Design review of an antibody Fv against a Neorickettsia endonuclease

The starting design is an antibody Fv modelled against the helices, strand and loops on one face of a Neorickettsia endonuclease.

Target sequence: MLKRSYRRSLNDLVGRLAEMIVALHLSIKGYMLLCRRYRNPYCELDLVCAKHEVLLFAEVKFRSSLQAVETMVDYARMEKMYPASEIFCTEFELYYRFERIFKVFLITPSVLQIITL

Starting design: VH: EVQLVQSGAEVKKPGASVKVSCKASGYTSPLAILHWVRQAPGQGLEWIGGIYLYFNEAKYRQKFQGRVTMTADTSTSTVYMELSSLRSEDTAVYYCARFPTGYDSDDDDANTAVWGQGTLVTVSS VL: DVQVTQSPSSLSASVGDRVTITCRSSQSVYERYGYTLLSWYLHKPGKAPQLLIYEASNRASGVPDRFSGSGSGTDFTLTISSLQPEDFATYYCMQKRGTRVTFGQGTKVEIK

A model of the two together, with the target as the first chain:
Amino acid sequence: MLKRSYRRSLNDLVGRLAEMIVALHLSIKGYMLLCRRYRNPYCELDLVCAKHEVLLFAEVKFRSSLQAVETMVDYARMEKMYPASEIFCTEFELYYRFERIFKVFLITPSVLQIITL
Amino acid sequence: EVQLVQSGAEVKKPGASVKVSCKASGYTSPLAILHWVRQAPGQGLEWIGGIYLYFNEAKYRQKFQGRVTMTADTSTSTVYMELSSLRSEDTAVYYCARFPTGYDSDDDDANTAVWGQGTLVTVSS
Amino acid sequence: DVQVTQSPSSLSASVGDRVTITCRSSQSVYERYGYTLLSWYLHKPGKAPQLLIYEASNRASGVPDRFSGSGSGTDFTLTISSLQPEDFATYYCMQKRGTRVTFGQGTKVEIK
Repeated sequence: MLKRSYRRSLNDLVGRLAEMIVALHLSIKGYMLLCRRYRNPYCELDLVCAKHEVLLFAEVKFRSSLQAVETMVDYARMEKMYPASEIFCTEFELYYRFERIFKVFLITPSVLQIITL
Repeated sequence: EVQLVQSGAEVKKPGASVKVSCKASGYTSPLAILHWVRQAPGQGLEWIGGIYLYFNEAKYRQKFQGRVTMTADTSTSTVYMELSSLRSEDTAVYYCARFPTGYDSDDDDANTAVWGQGTLVTVSS
Repeated sequence: DVQVTQSPSSLSASVGDRVTITCRSSQSVYERYGYTLLSWYLHKPGKAPQLLIYEASNRASGVPDRFSGSGSGTDFTLTISSLQPEDFATYYCMQKRGTRVTFGQGTKVEIK
């Protein structure tokens, strides 16, 4: 049953589509999707994936056009991803021994760009 | 909707082993952990251990370390708990369960609990 | 291993009474990078346990408004605001830390 007063923003729908595109891309590369939009009171993670003993934490950004200068790493956001990865691995302790990789995926209508941190 | 269906009741002699199965039907997340909990007559709920279904990796309560083995078959979404060197004190109803997690996500109804129907294991001489 | 202690072990109450059950954990539920979940369950003989409260204070779907949970750190409380005949059961708190789970010893609630 649809919610009576629910309001979905265009930005949320676009963000979900971008995350699905990235998840598909990573699946083709052999990654298994563990979780989408992992959230708790202490952190948020867009995508968490695994391949072999590698744990990939992916942030997904959608832009209407490529922004070469703005593809530079956002260090304040990066400082939050590492602590979030610790919380995830504490809750799912199996993954504590996995090598952690952090990537930002920039999606435009024509380009997928990947920034490894 | 996830359902957990367990194998049937067992009667065993002291010193034997018992192996109880639990099949998950419905969606099973790669992060799924299935737990085993027992209740002996007149006693409370006692956690035995938990296992990652996808990775076949388990943790056990210290009391049971060395006597319990949990395994998982991801192709059938089934977990098994084997308890060895049975004693009369091991007579109990054994449950498998999935517990609420500490997160919200788009992929999982993580704020629910699912329990199997229970399996009575009787150990008598 | 974490220890979880419930109080009282049993109680008797009349329909309409307010019932309070406490749960104390040997380790804090919320620590830096350590995240511990606390839940409350109702258990009747011959049935699987039923989730009442998750994450200390959130009522599970389908659970009546008379059930509420509170607390933080090491001390938690389940409250039944107006006891009903169907609330005769044993109540358990459950602490989860990663994969590991600890149940309290249980509180038997008897209705006179």

Numbering is sequential along each chain. H: and L: mark the antibody's heavy and light chains, and unprefixed residues belong to the target. CDR-H1 and CDR-H2 cover a hydrophobic patch around Met32, Leu34, Phe92 and Leu94. The acidic CDR-H3 runs along Arg36 to Arg39, while the light chain reaches Pro41, Ile87 and Glu93. All structures and binding changes here are computed predictions, with nothing measured at the bench. Each step mutates the template, meaning the best design so far.

1. H:Leu31→Phe/H:Asp104→Lys/H:Asp107→Trp replaces a leucine nestled among Leu34, Phe88, Phe92 and Tyr95, an aspartate bonded backbone to backbone with Arg39, and another salt-bridged to Arg36. Computed binding goes down sharply, and the variant has no reliable placement. Crowding of the patch and lost charge complementarity are both plausible causes.

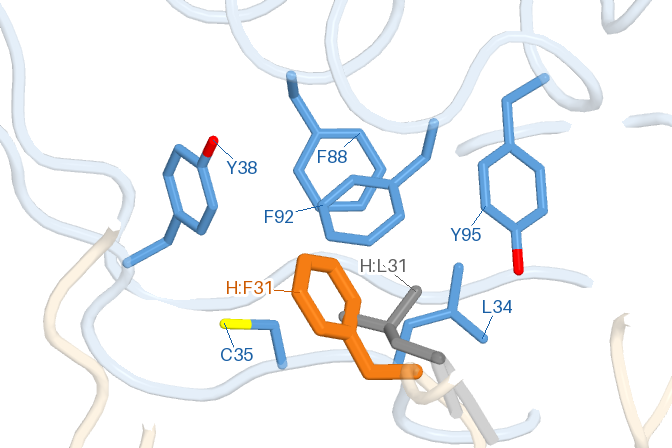
H:Leu31→Phe, with the old side chain gray, the new one orange, and target residues including Leu34, Phe88 and Phe92 blue. Throughout, dashed lines are the polar contacts of just the one model drawn; the description keeps to bonds found in a majority of the models.

2. In H:Glu57→Thr/H:Asp104→Trp, the outgoing glutamate rests on Leu94 and the aspartate bonds to the Arg39 backbone. Predicted binding is about level, so the template stays. Threonine still meets Leu94, and tryptophan keeps the backbone bond while leaning on Arg39 and Asn40. Neither original contact seems to require an acid.

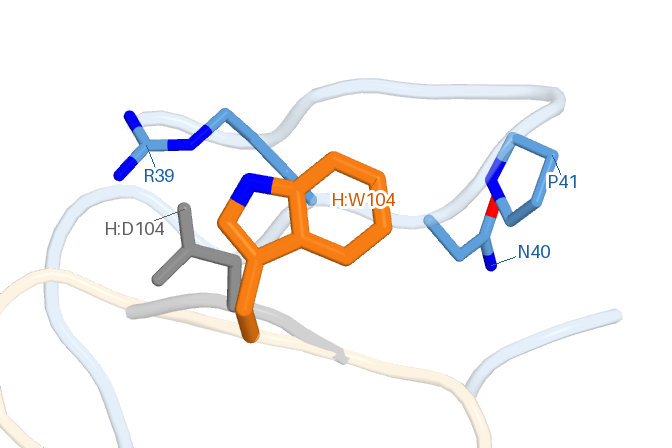
H:Asp104→Trp beside Arg39, Asn40 and Pro41.

3. H:Gly102→Asn adds a side chain in CDR-H3, where the glycine backbone hydrogen-bonds to Glu91. The mutation is predicted to improve binding and enters the template. Asparagine lies against Tyr38 and Arg39 and hydrogen-bonds to the latter's backbone, which may secure the loop. H:Asp104 shifts its backbone bond from Arg39 to Arg36, and H:Asp106 loses its salt bridge to Arg16.

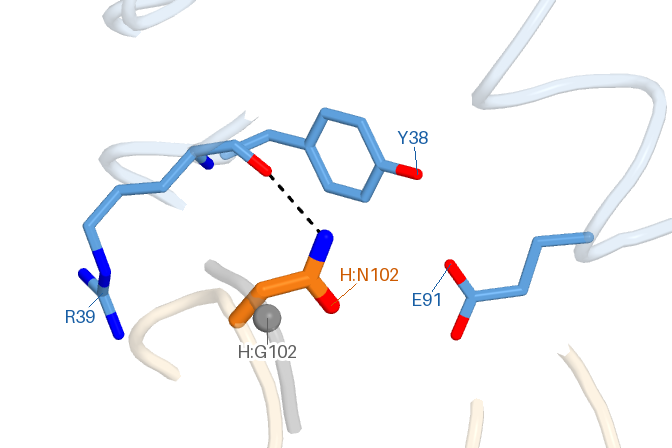
H:Gly102→Asn with Tyr38, Arg39 and Glu91, the earlier binder overlaid on the new pose.

4. H:Tyr52→Leu/H:Asp104→Tyr removes a CDR-H2 tyrosine that touches Phe92 and bonds to the Glu91 backbone, plus an aspartate now salt-bridged to Arg37 and Arg39. The result is a large predicted loss. The antibody shifts, with leucine against Leu94 and Tyr95 and H:Tyr104 bonded to the Arg39 backbone. Leucine lacks tyrosine's ring and hydroxyl, which may contribute.

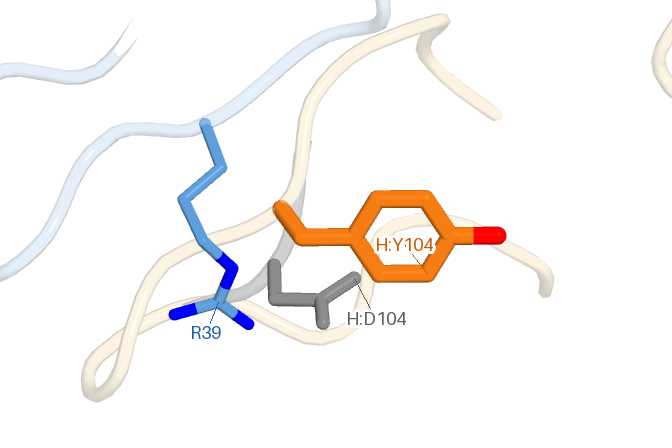
H:Asp104→Tyr near Arg39, with the two designs superimposed.

5. Of the residues replaced in H:Tyr54→Asn/H:Asp104→Pro/H:Asp109→Pro, only H:Asp104 steadily engages the target, at Arg36, Arg37 and Arg39. Computed binding hardly moves, and the template is retained. Proline at H:104 touches Arg37, while the other new residues make no lasting contact. The aspartate's salt bridges appear dispensable, unless the accompanying mutations compensate.

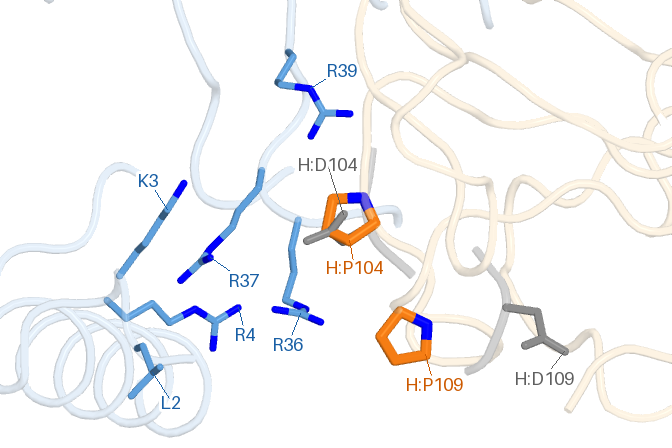
H:Asp104→Pro/H:Asp109→Pro with target residues including Arg36, Arg37 and Arg39.

6. H:Asn102→Tyr/H:Tyr103→Trp/L:Gly98→Asn changes the asparagine on Tyr38 and Arg39, its neighbour on Cys35, Tyr38 and Phe92, and a CDR-L3 glycine that grazes Glu91. The combination is predicted to impair binding severely. No dependable pose emerges. Every replacement is larger, so crowding is possible, but there are no contacts to confirm it.

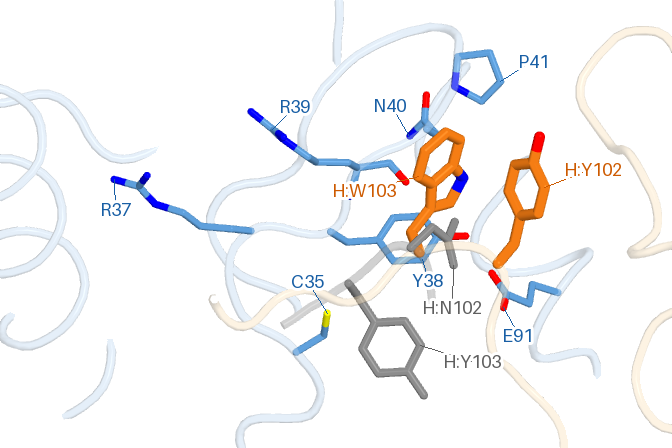
H:Asn102→Tyr/H:Tyr103→Trp amid target residues including Cys35, Tyr38, Arg39 and Glu91.

7. H:Asp104→Gln/L:Tyr35→Met/L:Gly98→His alters the aspartate among the arginines, a CDR-L1 tyrosine lying along Arg39, Asn40 and Pro41, and the glycine near Glu91. Computed binding falls steeply. The pose shifts: glutamine bonds to Arg39 through its backbone, methionine meets Thr90 and Glu91, and histidine engages Thr90 and Glu93. Since H:104 has tolerated other substitutions, the light-chain mutations are the likelier cause.

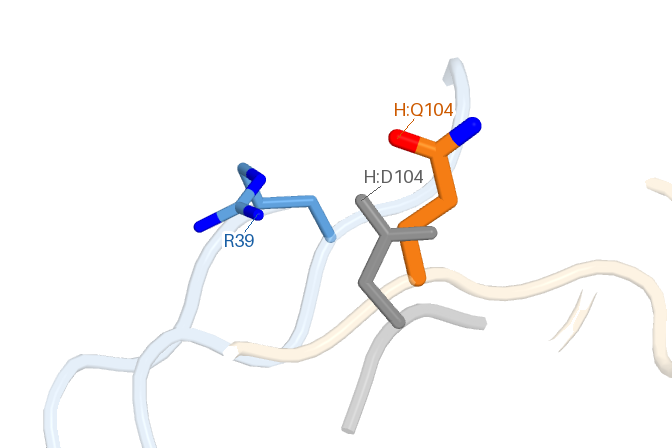
H:Asp104→Gln next to Arg39, the earlier binder overlaid on the new pose.

8. H:Pro30→Met replaces a CDR-H1 proline that sits on Met32 and Leu34. A predicted loss follows. Methionine touches the same residues, so the contacts do not explain it. Proline's rigidity may help shape the loop.

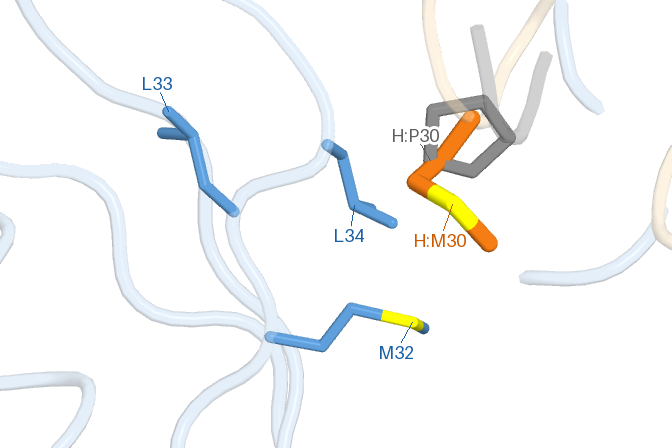
H:Pro30→Met against Met32, Leu33 and Leu34.

9. H:Phe55→Trp/H:Asp104→Tyr enlarges a CDR-H2 ring resting on Leu94 and removes the acid paired with Arg37 and Arg39. Predicted binding is essentially unchanged, and neither mutation is kept. Tryptophan spreads over Met32, Ala50, Leu94, Tyr95 and Phe98, and tyrosine bonds to the Arg39 backbone. Meanwhile H:Asn102 leaves Tyr38 and H:Tyr103 leaves Cys35, perhaps cancelling the benefit. That H:Tyr104 is tolerated here points toward H:Tyr52→Leu as the problem in step 4.

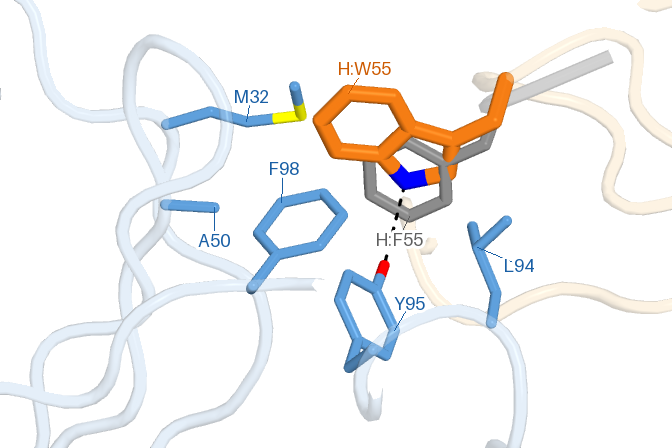
H:Phe55→Trp with Met32, Ala50, Leu94, Tyr95 and Phe98, the two designs superimposed.

10. H:Leu31→Trp/H:Thr101→Trp replaces the leucine set against Leu34, Cys35, Phe88 and Phe92, and a CDR-H3 threonine whose backbone bonds to Arg39. Computed binding goes far down, leaving no trustworthy pose. As in step 1, an aromatic ring may be too bulky at H:31, although the second tryptophan could also be responsible.

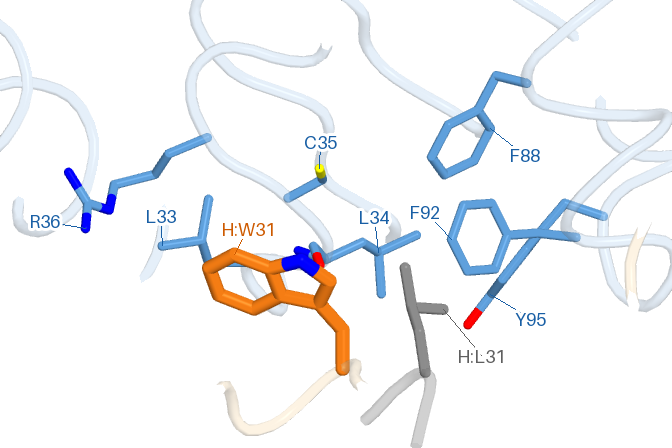
H:Leu31→Trp among target residues including Leu34, Cys35, Phe88 and Phe92.

11. H:Leu31→Arg/H:Thr101→Ser/L:Tyr33→His changes the same leucine on the hydrophobic patch and threonine at Arg39, along with a tyrosine that currently has no stable contact. The predicted loss is large, and the antibody's placement is uncertain. Burying a charge among nonpolar side chains would be costly, though this step does not isolate the arginine.

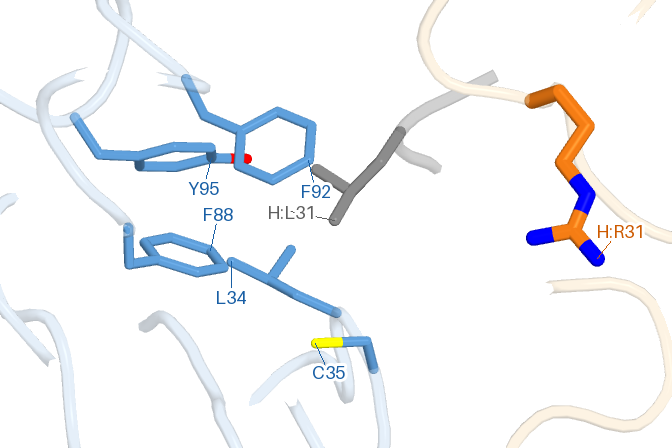
H:Leu31→Arg overlaid on the template's pose, with Leu34, Cys35, Phe88, Phe92 and Tyr95.

12. H:Asn102→Met/L:Lys96→Asn takes away the amide at Tyr38 and Arg39 and a CDR-L3 lysine salt-bridged to Glu91. Together they are predicted to impair binding greatly. Methionine makes only a backbone bond to Glu91, and L:Asn96 finds no steady partner. Losing either the amide's hydrogen bonding or the charge pair could account for this.

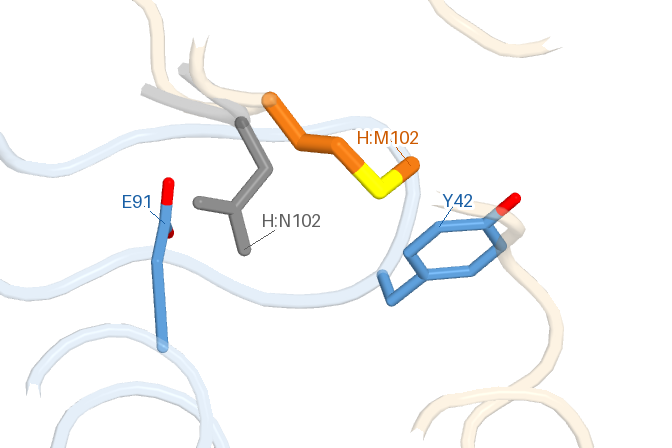
H:Asn102→Met with Tyr42 and Glu91, the two designs superimposed.

13. H:Asp104→Pro/H:Asn111→Asp removes the acid contacting Arg36, Arg37 and Arg39 and adds one at a CDR-H3 position with no regular target contact. Computed binding goes up, and the variant becomes the template. In a shifted pose, proline rests on Arg39 and bonds to its backbone, while H:Tyr103 moves from Cys35 and Phe92 to Asn40 and Pro41. H:Asp111 remains unengaged. Proline may stiffen the loop while the new aspartate preserves its negative charge, but neither is tested alone.

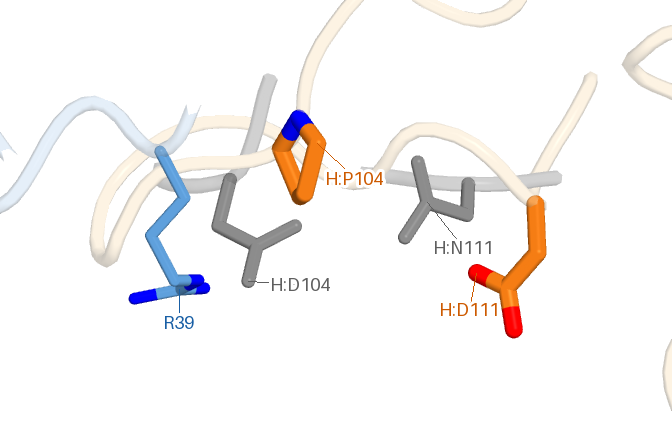
H:Asp104→Pro/H:Asn111→Asp with Arg39, the earlier binder overlaid on the new pose.

14. H:Tyr54→Asn/H:Glu57→Asp/H:Asp109→Pro shortens the acid on Leu94 and changes two residues without steady target contacts. It yields a predicted gain and is carried forward. H:Asp57 still touches Leu94, and the other two stay unengaged. H:Thr101 settles against Glu91 and Phe92, while H:Leu31 leaves Cys35 and H:Lys59 leaves Glu93. The contacts offer no clear explanation. The asparagine and proline also appear in the neutral step 5, so any benefit from them may depend on context.

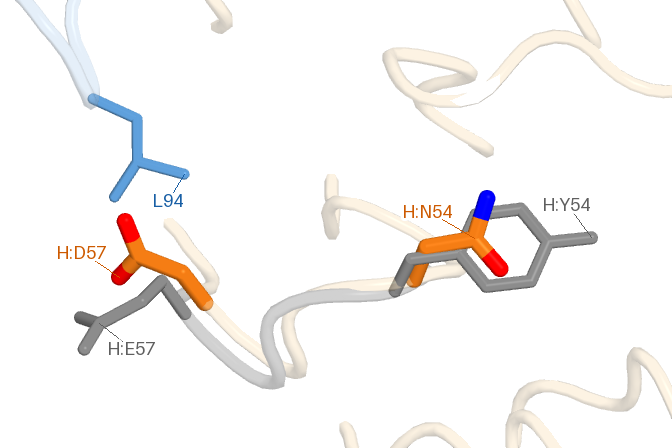
H:Tyr54→Asn/H:Glu57→Asp shown with Leu94.

The best design combines steps 3, 13 and 14, and its predicted binding is far better than that of the start.

Final design: VH: EVQLVQSGAEVKKPGASVKVSCKASGYTSPLAILHWVRQAPGQGLEWIGGIYLNFNDAKYRQKFQGRVTMTADTSTSTVYMELSSLRSEDTAVYYCARFPTNYPSDDDPADTAVWGQGTLVTVSS VL: DVQVTQSPSSLSASVGDRVTITCRSSQSVYERYGYTLLSWYLHKPGKAPQLLIYEASNRASGVPDRFSGSGSGTDFTLTISSLQPEDFATYYCMQKRGTRVTFGQGTKVEIK

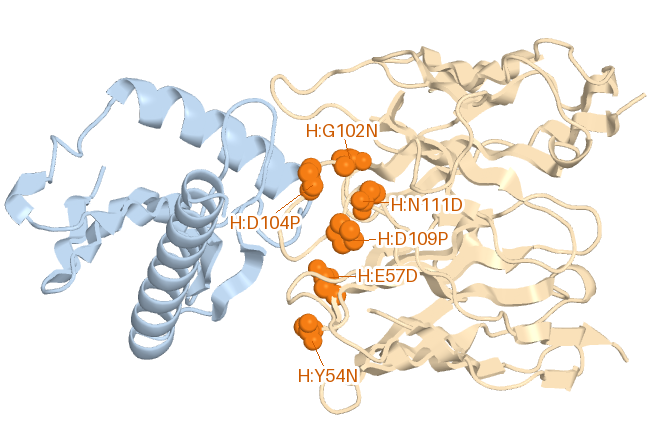
The final complex, with the target pale blue, the binder pale orange, and side chains that differ from the start as orange spheres.

On the target's hydrophobic patch, the predictions favor rigid H:Pro30 against Leu34, medium-sized aliphatic H:Leu31 among Leu34, Phe88, Phe92 and Tyr95, and aromatic rings at H:52 and H:55 beside Leu94. H:Tyr52 also hydrogen-bonds to Glu93.

Along the arginine-rich stretch, they favor an acidic CDR-H3 that also pairs with the target's backbone. H:Asp106 forms salt bridges to Arg16 and Arg39, H:Asp107 pairs with Arg36, and H:Tyr103 lies against Tyr38 and Pro41. H:104 accepts varied side chains, with proline doing best when accompanied by H:Asp111. Asparagine is favored at H:102, although its final contact is only a backbone bond to Glu91. Facing the target's acids, L:Lys96 supplies a positive charge for Glu91 and L:Thr99 a hydrogen-bonding partner for Glu93.

The predictions argue against methionine at H:30. With less certainty, because these mutations come in combinations, they also argue against aromatic or positive residues at H:31, extra bulk at H:101 to H:103 or L:98, and removal of H:Tyr52, H:Asp107, L:Tyr35 or L:Lys96. A larger side chain that touches more of the target does not necessarily raise computed binding.